Design review of a minibinder for the flagellin-specific chaperone FliS

Target sequence, FliS: MNYQEHALAGATGVDLIVALYDGWIRFLHRAADAADDDDVIERRFAVKRSLDILMYLEARLRPDIGGEPARALSDFYAAMFTMTLEASSAGSAKELRKVVDCVRNVKEAWVIVARDPEANRVLPRELRTAQERRPQASALFPPASANTVQTTKWSA

Starting binder sequence: DERKRRAIEDNIKAVKGFIEDFEREIKEKEEKGEGDSALTKVLRIRKKELERMLKRLEKELKQ

Computed backbone of the complex, before any changes:
């Protein structure tokens, strides 16, 4: 969306990632609320939108230069894809909210990186299982500054 | 029982719908010359995962 792209134009690459995680979490909550209401059409729509954001984040990974942290995030995105589909198939708001909790936990690790990128405190449980190395924002995602974030790359 | 069978049938329909959405998106990317893009590669991987889920559901329905 053009307004969303403009709002992110001056943000750092990690700030853009956090905004995408926020959108992902909002659609998962929307799916869980729809599950509580037995609104299958709304649940499937919100699930699809959440998976679109997930795949966009996954496509931005640079495993060729990101090493173990990029592989850990790749494994995390694969797990969230499966968990979200299983939760939606069960019609379970509870299971969808468990996915929200997992995603929020990783989002908080990104927020820490945004505040202090040199800190060795960005080790969520998912990343620790793969590697204890500190993730670098540029190693995990290409630079996403206003000059390098093409609207065609992010508008899909 | 009948509720379990109905739930499996509904889930098959949902998964088929997602597969159709992913197929359309992949075709659109290929038509735009973006068939080799990172996003298209991810779409193909996740579509295969949906296809495996569909086969599992179809097997469960026949039990």
């Amino acid at each position: 969306m053009n307004y969303q792209e403009h709002a992110l134009a001056g943000a750092t690459g990690v700030d853009l990632i956090v905004a995408l995680y926020d959108g992902w979490i909002r659609f998962l909550h929307r799916a869980a609320d729809a599950a509580d209401d037995d609104d299958v059409i709304e649940r499937r729509f919100a699930v699809k939108r959440s998976l679109d954001i997930l795949m966009y984040l996954e496509a931005r990974l640079r495993p060729d230069i990101g090493g173990e942290p990029a592989r850990a995030l790749s494994d995390f995105y694969a797990a969230m894809f499966t968990m979200t589909l299983e939760a939606s198939s069960a019609g379970s708001a509870k299971e969808l909210r468990k996915v929200v909790d997992c995603v929020r936990n990783v989002k908080e690790a990104w927020v820490i990186v945004a505040r202090d990128p040199e800190a060795n405190r960005v080790l969520p449980r998912e990343l620790r299982t793969a590697q204890e190395r500190r993730p670098q924002a540029s190693a995990l995602f290409p630079p996403a500054s206003a000059n390098t974030v093409q609207t065609t790359k992010w508008s899909a | 029982d009948e509720r379990k069978r109905r739930a499996i049938e509904d889930n098959i329909k949902a998964v088929k719908g997602f597969i159709e959405d992913f197929e359309r998106e992949i075709k659109e990317k290929e038509e735009k010359g973006e068939g080799d893009s990172a996003l298209t590669k991810v779409l193909r991987i996740r579509k295969k995962e949906l296809e495996r889920m569909l086969k599992r559901l179809e097997k469960e329905l026949k039990q």

All structures and binding effects described here are computed, and none has been measured.

Step 1. L39Q, on the binder's second helix, lowers predicted affinity relative to the starting design. The leucine lies against M55 and A59 of the target, whereas the glutamine keeps only A59. A polar amide is probably a poorer partner than leucine for the nonpolar methionine side chain. The starting design remains the baseline.

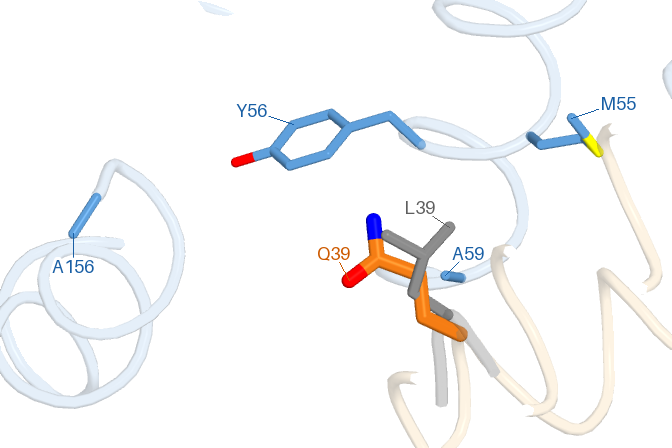
L39Q beside target M55, Y56 and A59, with the old side chain in gray, the new one in orange and the target's residues in blue. Only one of the repeated predictions is pictured each time, with dashes for its possible hydrogen bonds; the description keeps to bonds found in a majority of the models.

Step 2. With A14Y, on the first helix, computed binding goes up. Alanine touches only target R44, while tyrosine spans V40, R44, S88 and S89 and hydrogen-bonds to S88. Target R44 also gains a hydrogen bond to the binder's G17 backbone, contact with F18 and a salt bridge with D21, although binder N11 loses its hydrogen bond to the target's S89 backbone. The ring seems to cover unused surface and help settle R44 against the helix. This design becomes the baseline.

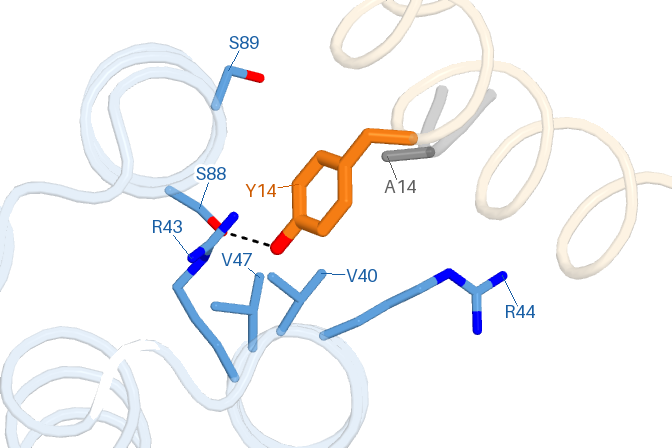
A14Y with target V40, R43, R44, V47, S88 and S89.

Step 3. Y14N brings a large decrease in predicted affinity. The short asparagine only grazes target R44 and S89, giving up V40 and the hydrogen bond to S88. The links from binder G17, F18 and D21 to R44 disappear too, which suggests that the tyrosine supports them. Y14 stays.

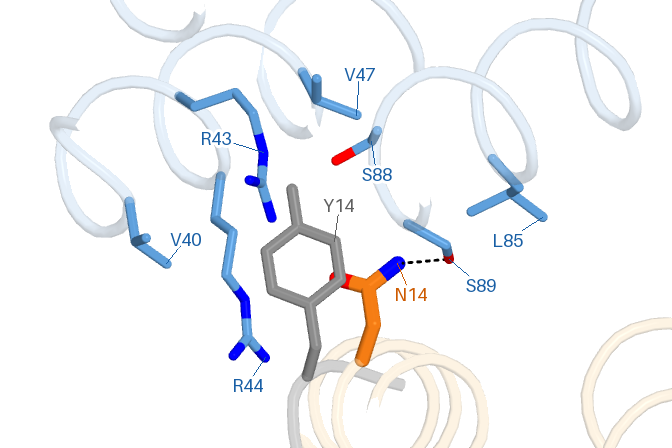
Y14N with target V40, R43, R44, S88 and S89.

Step 4. F22W and R46Y together send computed binding sharply down. On the first helix, W22 keeps target M55 and F81 but loses K48. On the second, Y46 keeps M55, A78 and F81, adds L54, and trades the salt bridge with E58 for hydrogen bonds to E58 and the A78 backbone. Binder E49 loses its hydrogen bond to target T82. Two bulky rings may compete for the surface around M55 and F81, but this step alone cannot assign the loss. Neither edit is kept.

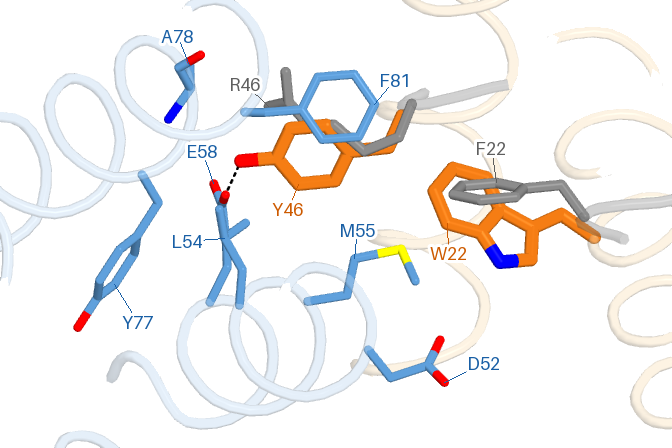
R46Y and F22W with target L54, M55, E58, A78 and F81.

Step 5. Predicted affinity is far lower with D21H and R46K. In the baseline, binder D21 pairs with target R44, and binder R46 pairs with E58 while resting on M55, A78 and F81. The variant cannot be placed on the target with confidence, so there are no new contacts to interpret. Histidine removes a negative charge and lysine lacks arginine's flat guanidinium group, and either could matter. The baseline is unchanged.

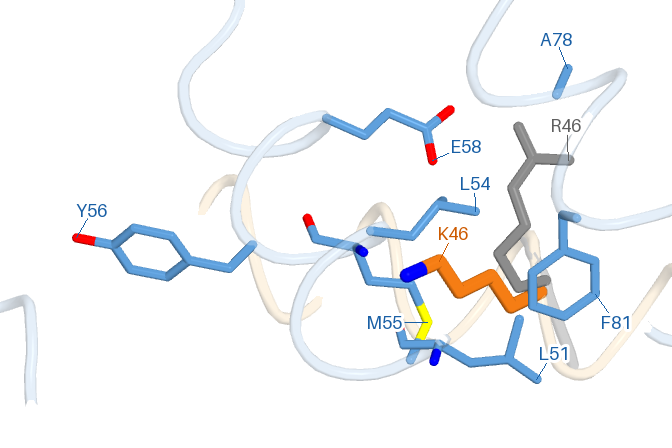
R46K, with the variant laid onto the earlier design's pose, near target M55, E58, A78 and F81.

Step 6. Y14K decreases predicted affinity by a wide margin. The lysine hydrogen-bonds to the backbone of target S89, but it loses the ring's broad coverage and brings a positive charge close to target R43. Repulsion probably adds to the cost of the lost packing. The tyrosine is retained.

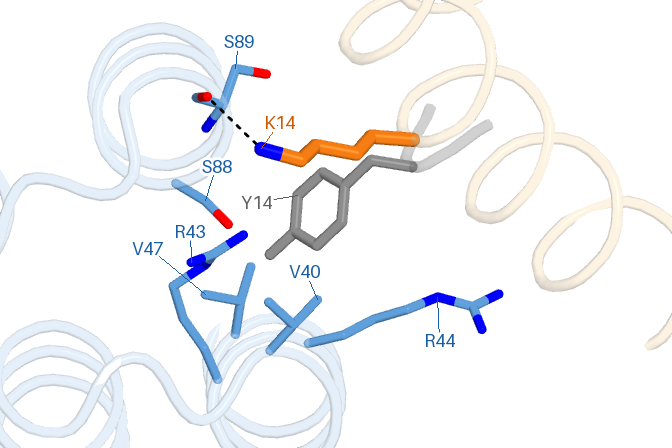
Y14K with target V40, R43, R44, S88 and S89.

Step 7. A38S leaves computed binding about level. Near the start of the second helix, both alanine and serine sit against target A59, and the added hydroxyl finds no hydrogen-bond partner on the target. One small side chain appears to serve as well as the other, and the baseline keeps A38.

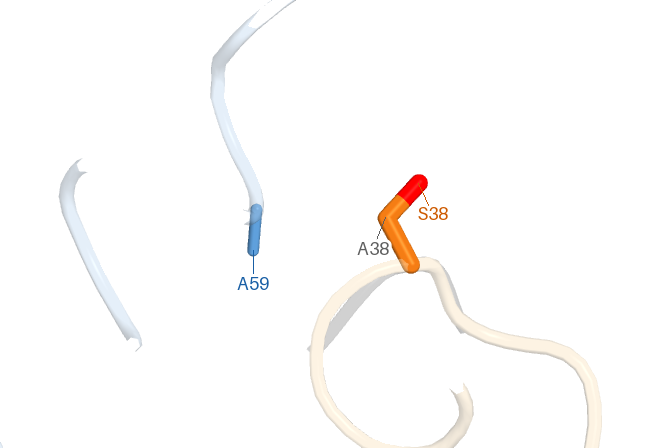
A38S next to target A59.

Step 8. With R5K and R46Y, predicted affinity is essentially unchanged. Binder position 5 makes no lasting contact with the target as either residue. Y46 again covers target L54, M55, E58, A78 and F81, with hydrogen bonds to E58 and the A78 backbone. The arginine's salt bridge thus seems replaceable by a broad side chain with a polar tip. This also points to F22W, alone or combined with Y46, as the likely problem in step 4. The edits are not adopted.

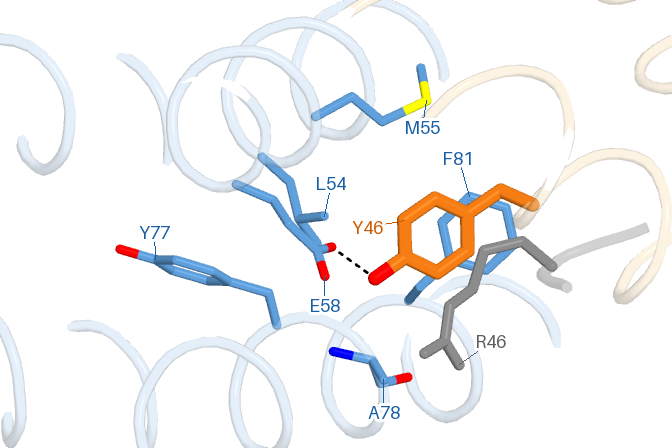
R46Y with target L54, M55, E58, A78 and F81.

Step 9. Predicted affinity increases with L50T and M53H, a turn apart on the second helix. The smaller T50 keeps target L85 and lets go of F81. H53 touches L85 as the methionine does, but also reaches S89 and hydrogen-bonds to it. Binder Y14 additionally comes into contact with target R43. Histidine plausibly suits this boundary between a leucine and a serine, since its ring can both pack and hydrogen-bond, but the gain belongs to the pair. Both edits enter the new baseline.

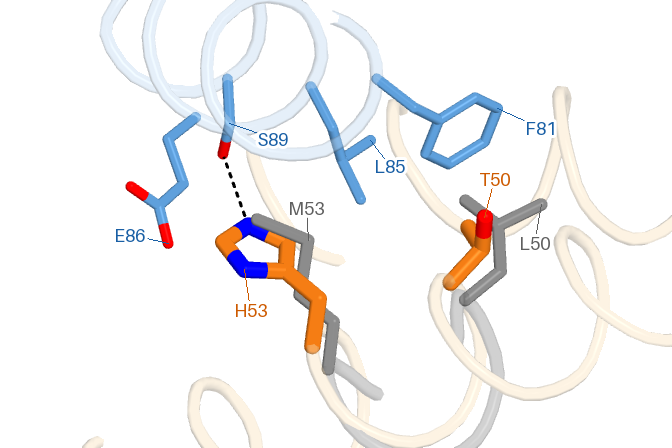
M53H and L50T with target F81, L85, E86 and S89.

Step 10. L57F makes no real difference to computed binding. Toward the end of the second helix, the leucine just brushes target S89 and the phenylalanine sits more fully against it. Extra nonpolar contact with a small polar residue at the rim apparently offers little. L57 stays.

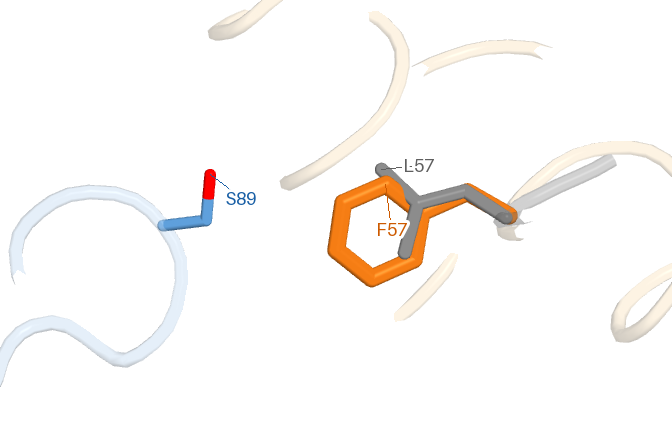
L57F next to target S89.

Step 11. Computed binding goes down when Y14N is combined with E49T. N14 touches and hydrogen-bonds to target R44 but gives up V40, R43, S88 and S89. T49, on the second helix, keeps target F81 and loses the hydrogen bond to T82. Binder N11 gains a hydrogen bond to target R43, while the G17 hydrogen bond and D21 salt bridge to R44 are lost, as is L39's contact with M55. The losses around R44 echo step 3, though the contacts do not explain why this drop is milder. Both edits are dropped.

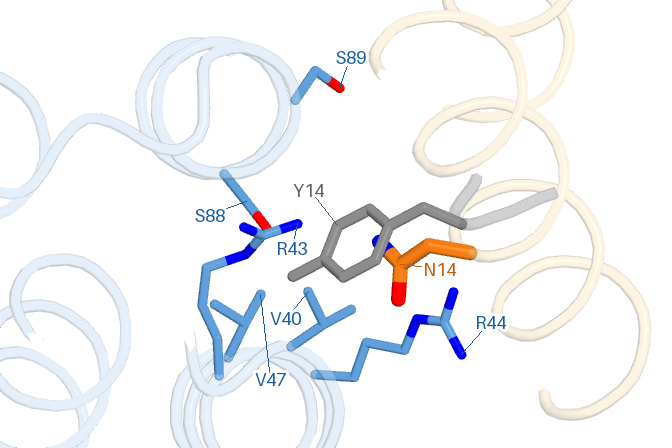
Y14N with target V40, R43, R44, S88 and S89.

Step 12. F22H with A38H gives much lower predicted affinity. H22 holds on to target M55 alone, losing K48 and F81, and binder Y14 slips away from target R43. H38 touches A59 just as the alanine does. The visible losses suggest that the smaller, more polar ring fills the site at position 22 poorly, but a cost from the added bulk at 38 cannot be excluded. The baseline stands.

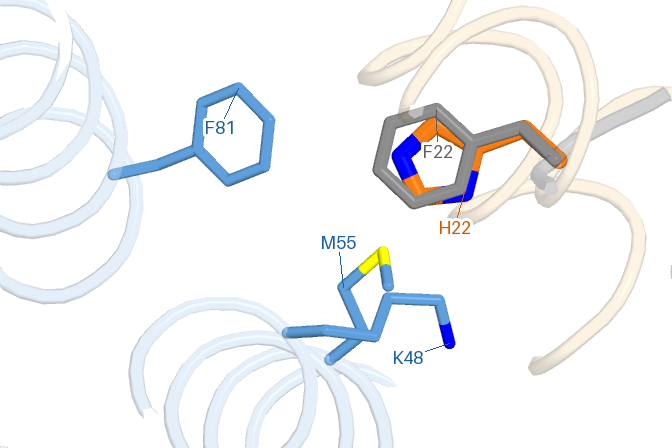
F22H with target K48, M55 and F81.

Step 13. Y14E decreases predicted affinity. The glutamate forms a salt bridge with target R43, touches R44 and preserves the hydrogen bond to S88, but no longer covers V40 or S89. A negative charge should suit these arginines, and the penalty is smaller than lysine's against the earlier baseline. Even so, charge pairing does not seem to replace the ring's surface, and Y14 is kept.

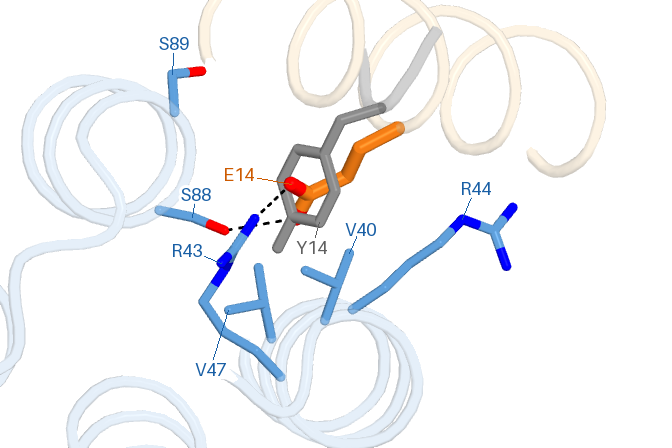
Y14E with target V40, R43, R44, S88 and S89.

Step 14. N11A and E49T cause a steep fall in computed binding. In the baseline, binder N11 rests on target S89, and binder E49 lies on F81 and hydrogen-bonds to T82. No reliable bound arrangement emerges for the variant, so contacts cannot explain the result. E49T is compatible with a bound pose in step 11, which casts suspicion on N11A or the combination without proving either. Neither is carried forward.

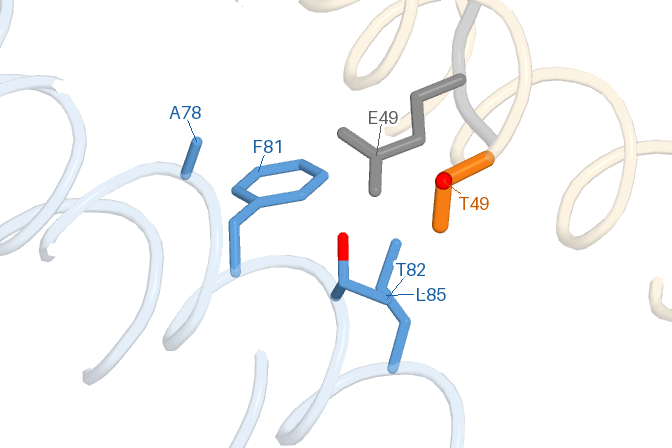
E49T with target A78, F81, T82 and L85.

Step 15. Predicted affinity is lower with Y14Q. Glutamine reaches target V40 and R44 and hydrogen-bonds to R43, but leaves S88 and S89, and binder H53 also loses its packing against S89. The amide reproduces only part of what tyrosine does, apparently lacking the breadth to join the arginines to the serines. The baseline keeps its tyrosine.

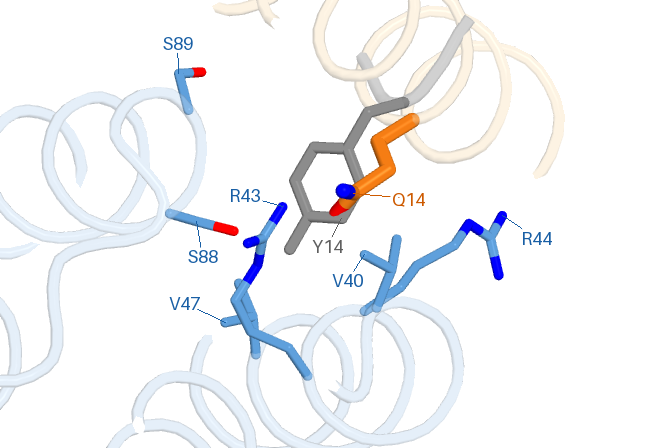
Y14Q with target V40, R43, R44, S88 and S89.

Step 16. R46Q drives computed binding far down. Glutamine retains only target F81, losing M55, A78 and the salt bridge with E58. The disruption spreads, as binder F22 parts from target K48 and M55 and binder E49 loses its hydrogen bond to T82. Since uncharged tyrosine is tolerated here in step 8, the likelier cause is too little reach and surface, rather than the missing charge alone. R46 stays.

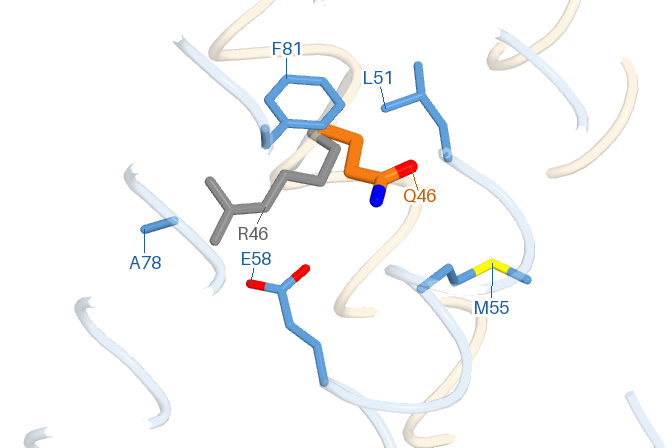
R46Q with target M55, E58, A78 and F81.

Step 17. R56H leaves predicted affinity about where it is. The arginine, late in the second helix, makes only glancing contact with target E86, and the histidine has no consistent partner on the target. Despite the opposite charges, the original pairing seems to contribute little. The edit is not taken up.

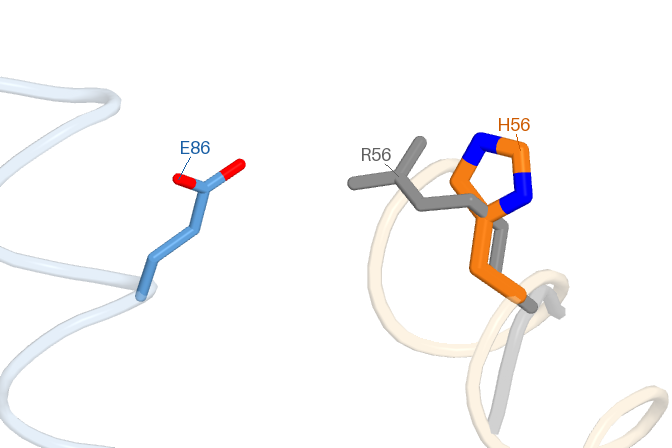
R56H near target E86.

Step 18. Y14K together with F18M produces a large drop in predicted affinity. K14 again sits near the positive charge of target R43, without the tyrosine's contacts. F18, on the first helix, spans target R44, V47, K48 and L85, whereas M18 keeps only L85. Binder G17 loses its hydrogen bond to R44, and binder D21 and F22 stop packing against K48. Y14K is costly by itself in step 6, so the share due to F18M is unknown. The baseline is retained.

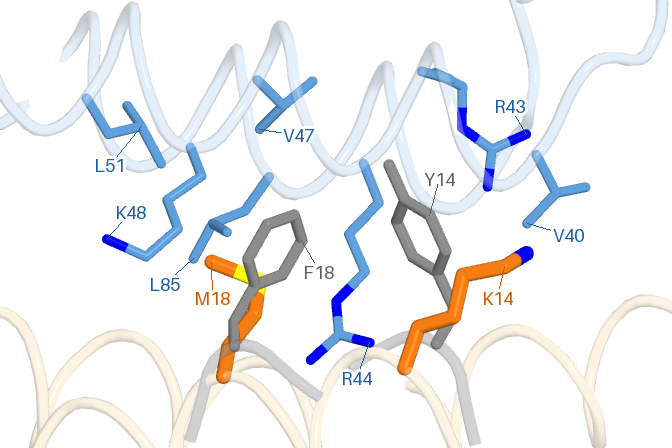
Y14K and F18M with target V40, R43, R44, V47, K48 and L85.

Step 19. With N11E, computed binding goes down heavily. The asparagine on the first helix lies against target S89, while the glutamate forms a salt bridge with target R44 and the binder adopts a different pose. The new charge may favor a placement that suits the rest of the interface less well, so the salt bridge cannot be read as an addition to the existing contacts. N11 is kept.

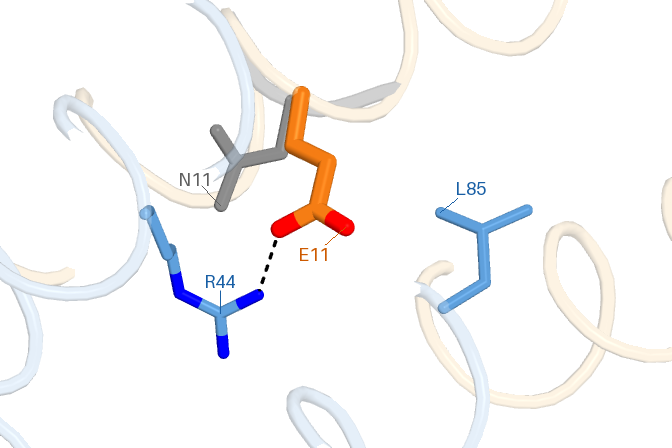
N11E, with the old binder laid onto the new pose, near target R44 and L85.

The best design overall is the baseline from step 9, carrying A14Y, L50T and M53H. Its predicted affinity is higher than the starting design's, and its interface is modelled with confidence.

Final binder sequence: DERKRRAIEDNIKYVKGFIEDFEREIKEKEEKGEGDSALTKVLRIRKKETERHLKRLEKELKQ

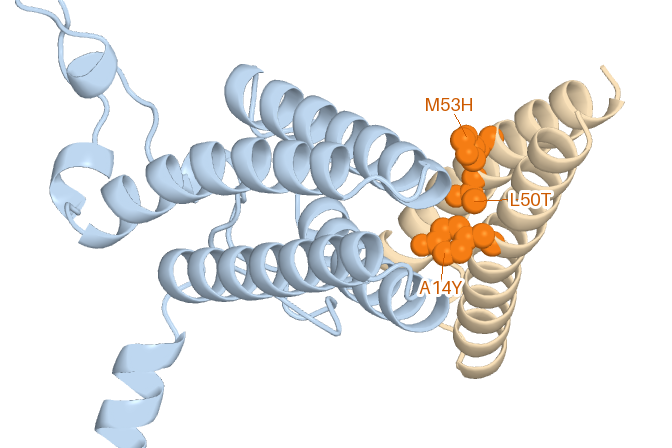
The whole final complex, with the target in pale blue, the binder in pale orange and the side chains that differ from the start as orange spheres.

Against FliS, the predictions favor two helices that lay broad side chains across the target's helical surface, with polar tips where they meet charged or polar residues. The clearest preference is tyrosine at binder position 14, covering target V40, R43, R44, S88 and S89 and hydrogen-bonding to R43 and S88. Alanine, asparagine, glutamine, glutamate and lysine all give lower computed binding there. Position 46 likewise favors reach and breadth, with arginine or tyrosine lying across target M55, A78 and F81 and engaging E58.

Between these sites, binder F18 and F22 cover target V47, K48, M55, F81 and L85. They are best kept, although their replacements appear only in paired edits. Position 39 favors nonpolar leucine over glutamine against target M55, and T50 with H53 is favored as a pair beside target L85 and S89. The final model also uses binder D21 and E25 for salt bridges to target R44 and K48, and binder E49 for a hydrogen bond to T82, though none is tested alone.

The predictions argue against a positive charge at binder position 14 near target R43, a short side chain such as glutamine at 46, and glutamate in place of N11. The conservative edits at binder positions 5, 38, 56 and 57 show little effect, so these are the likeliest places to tolerate change.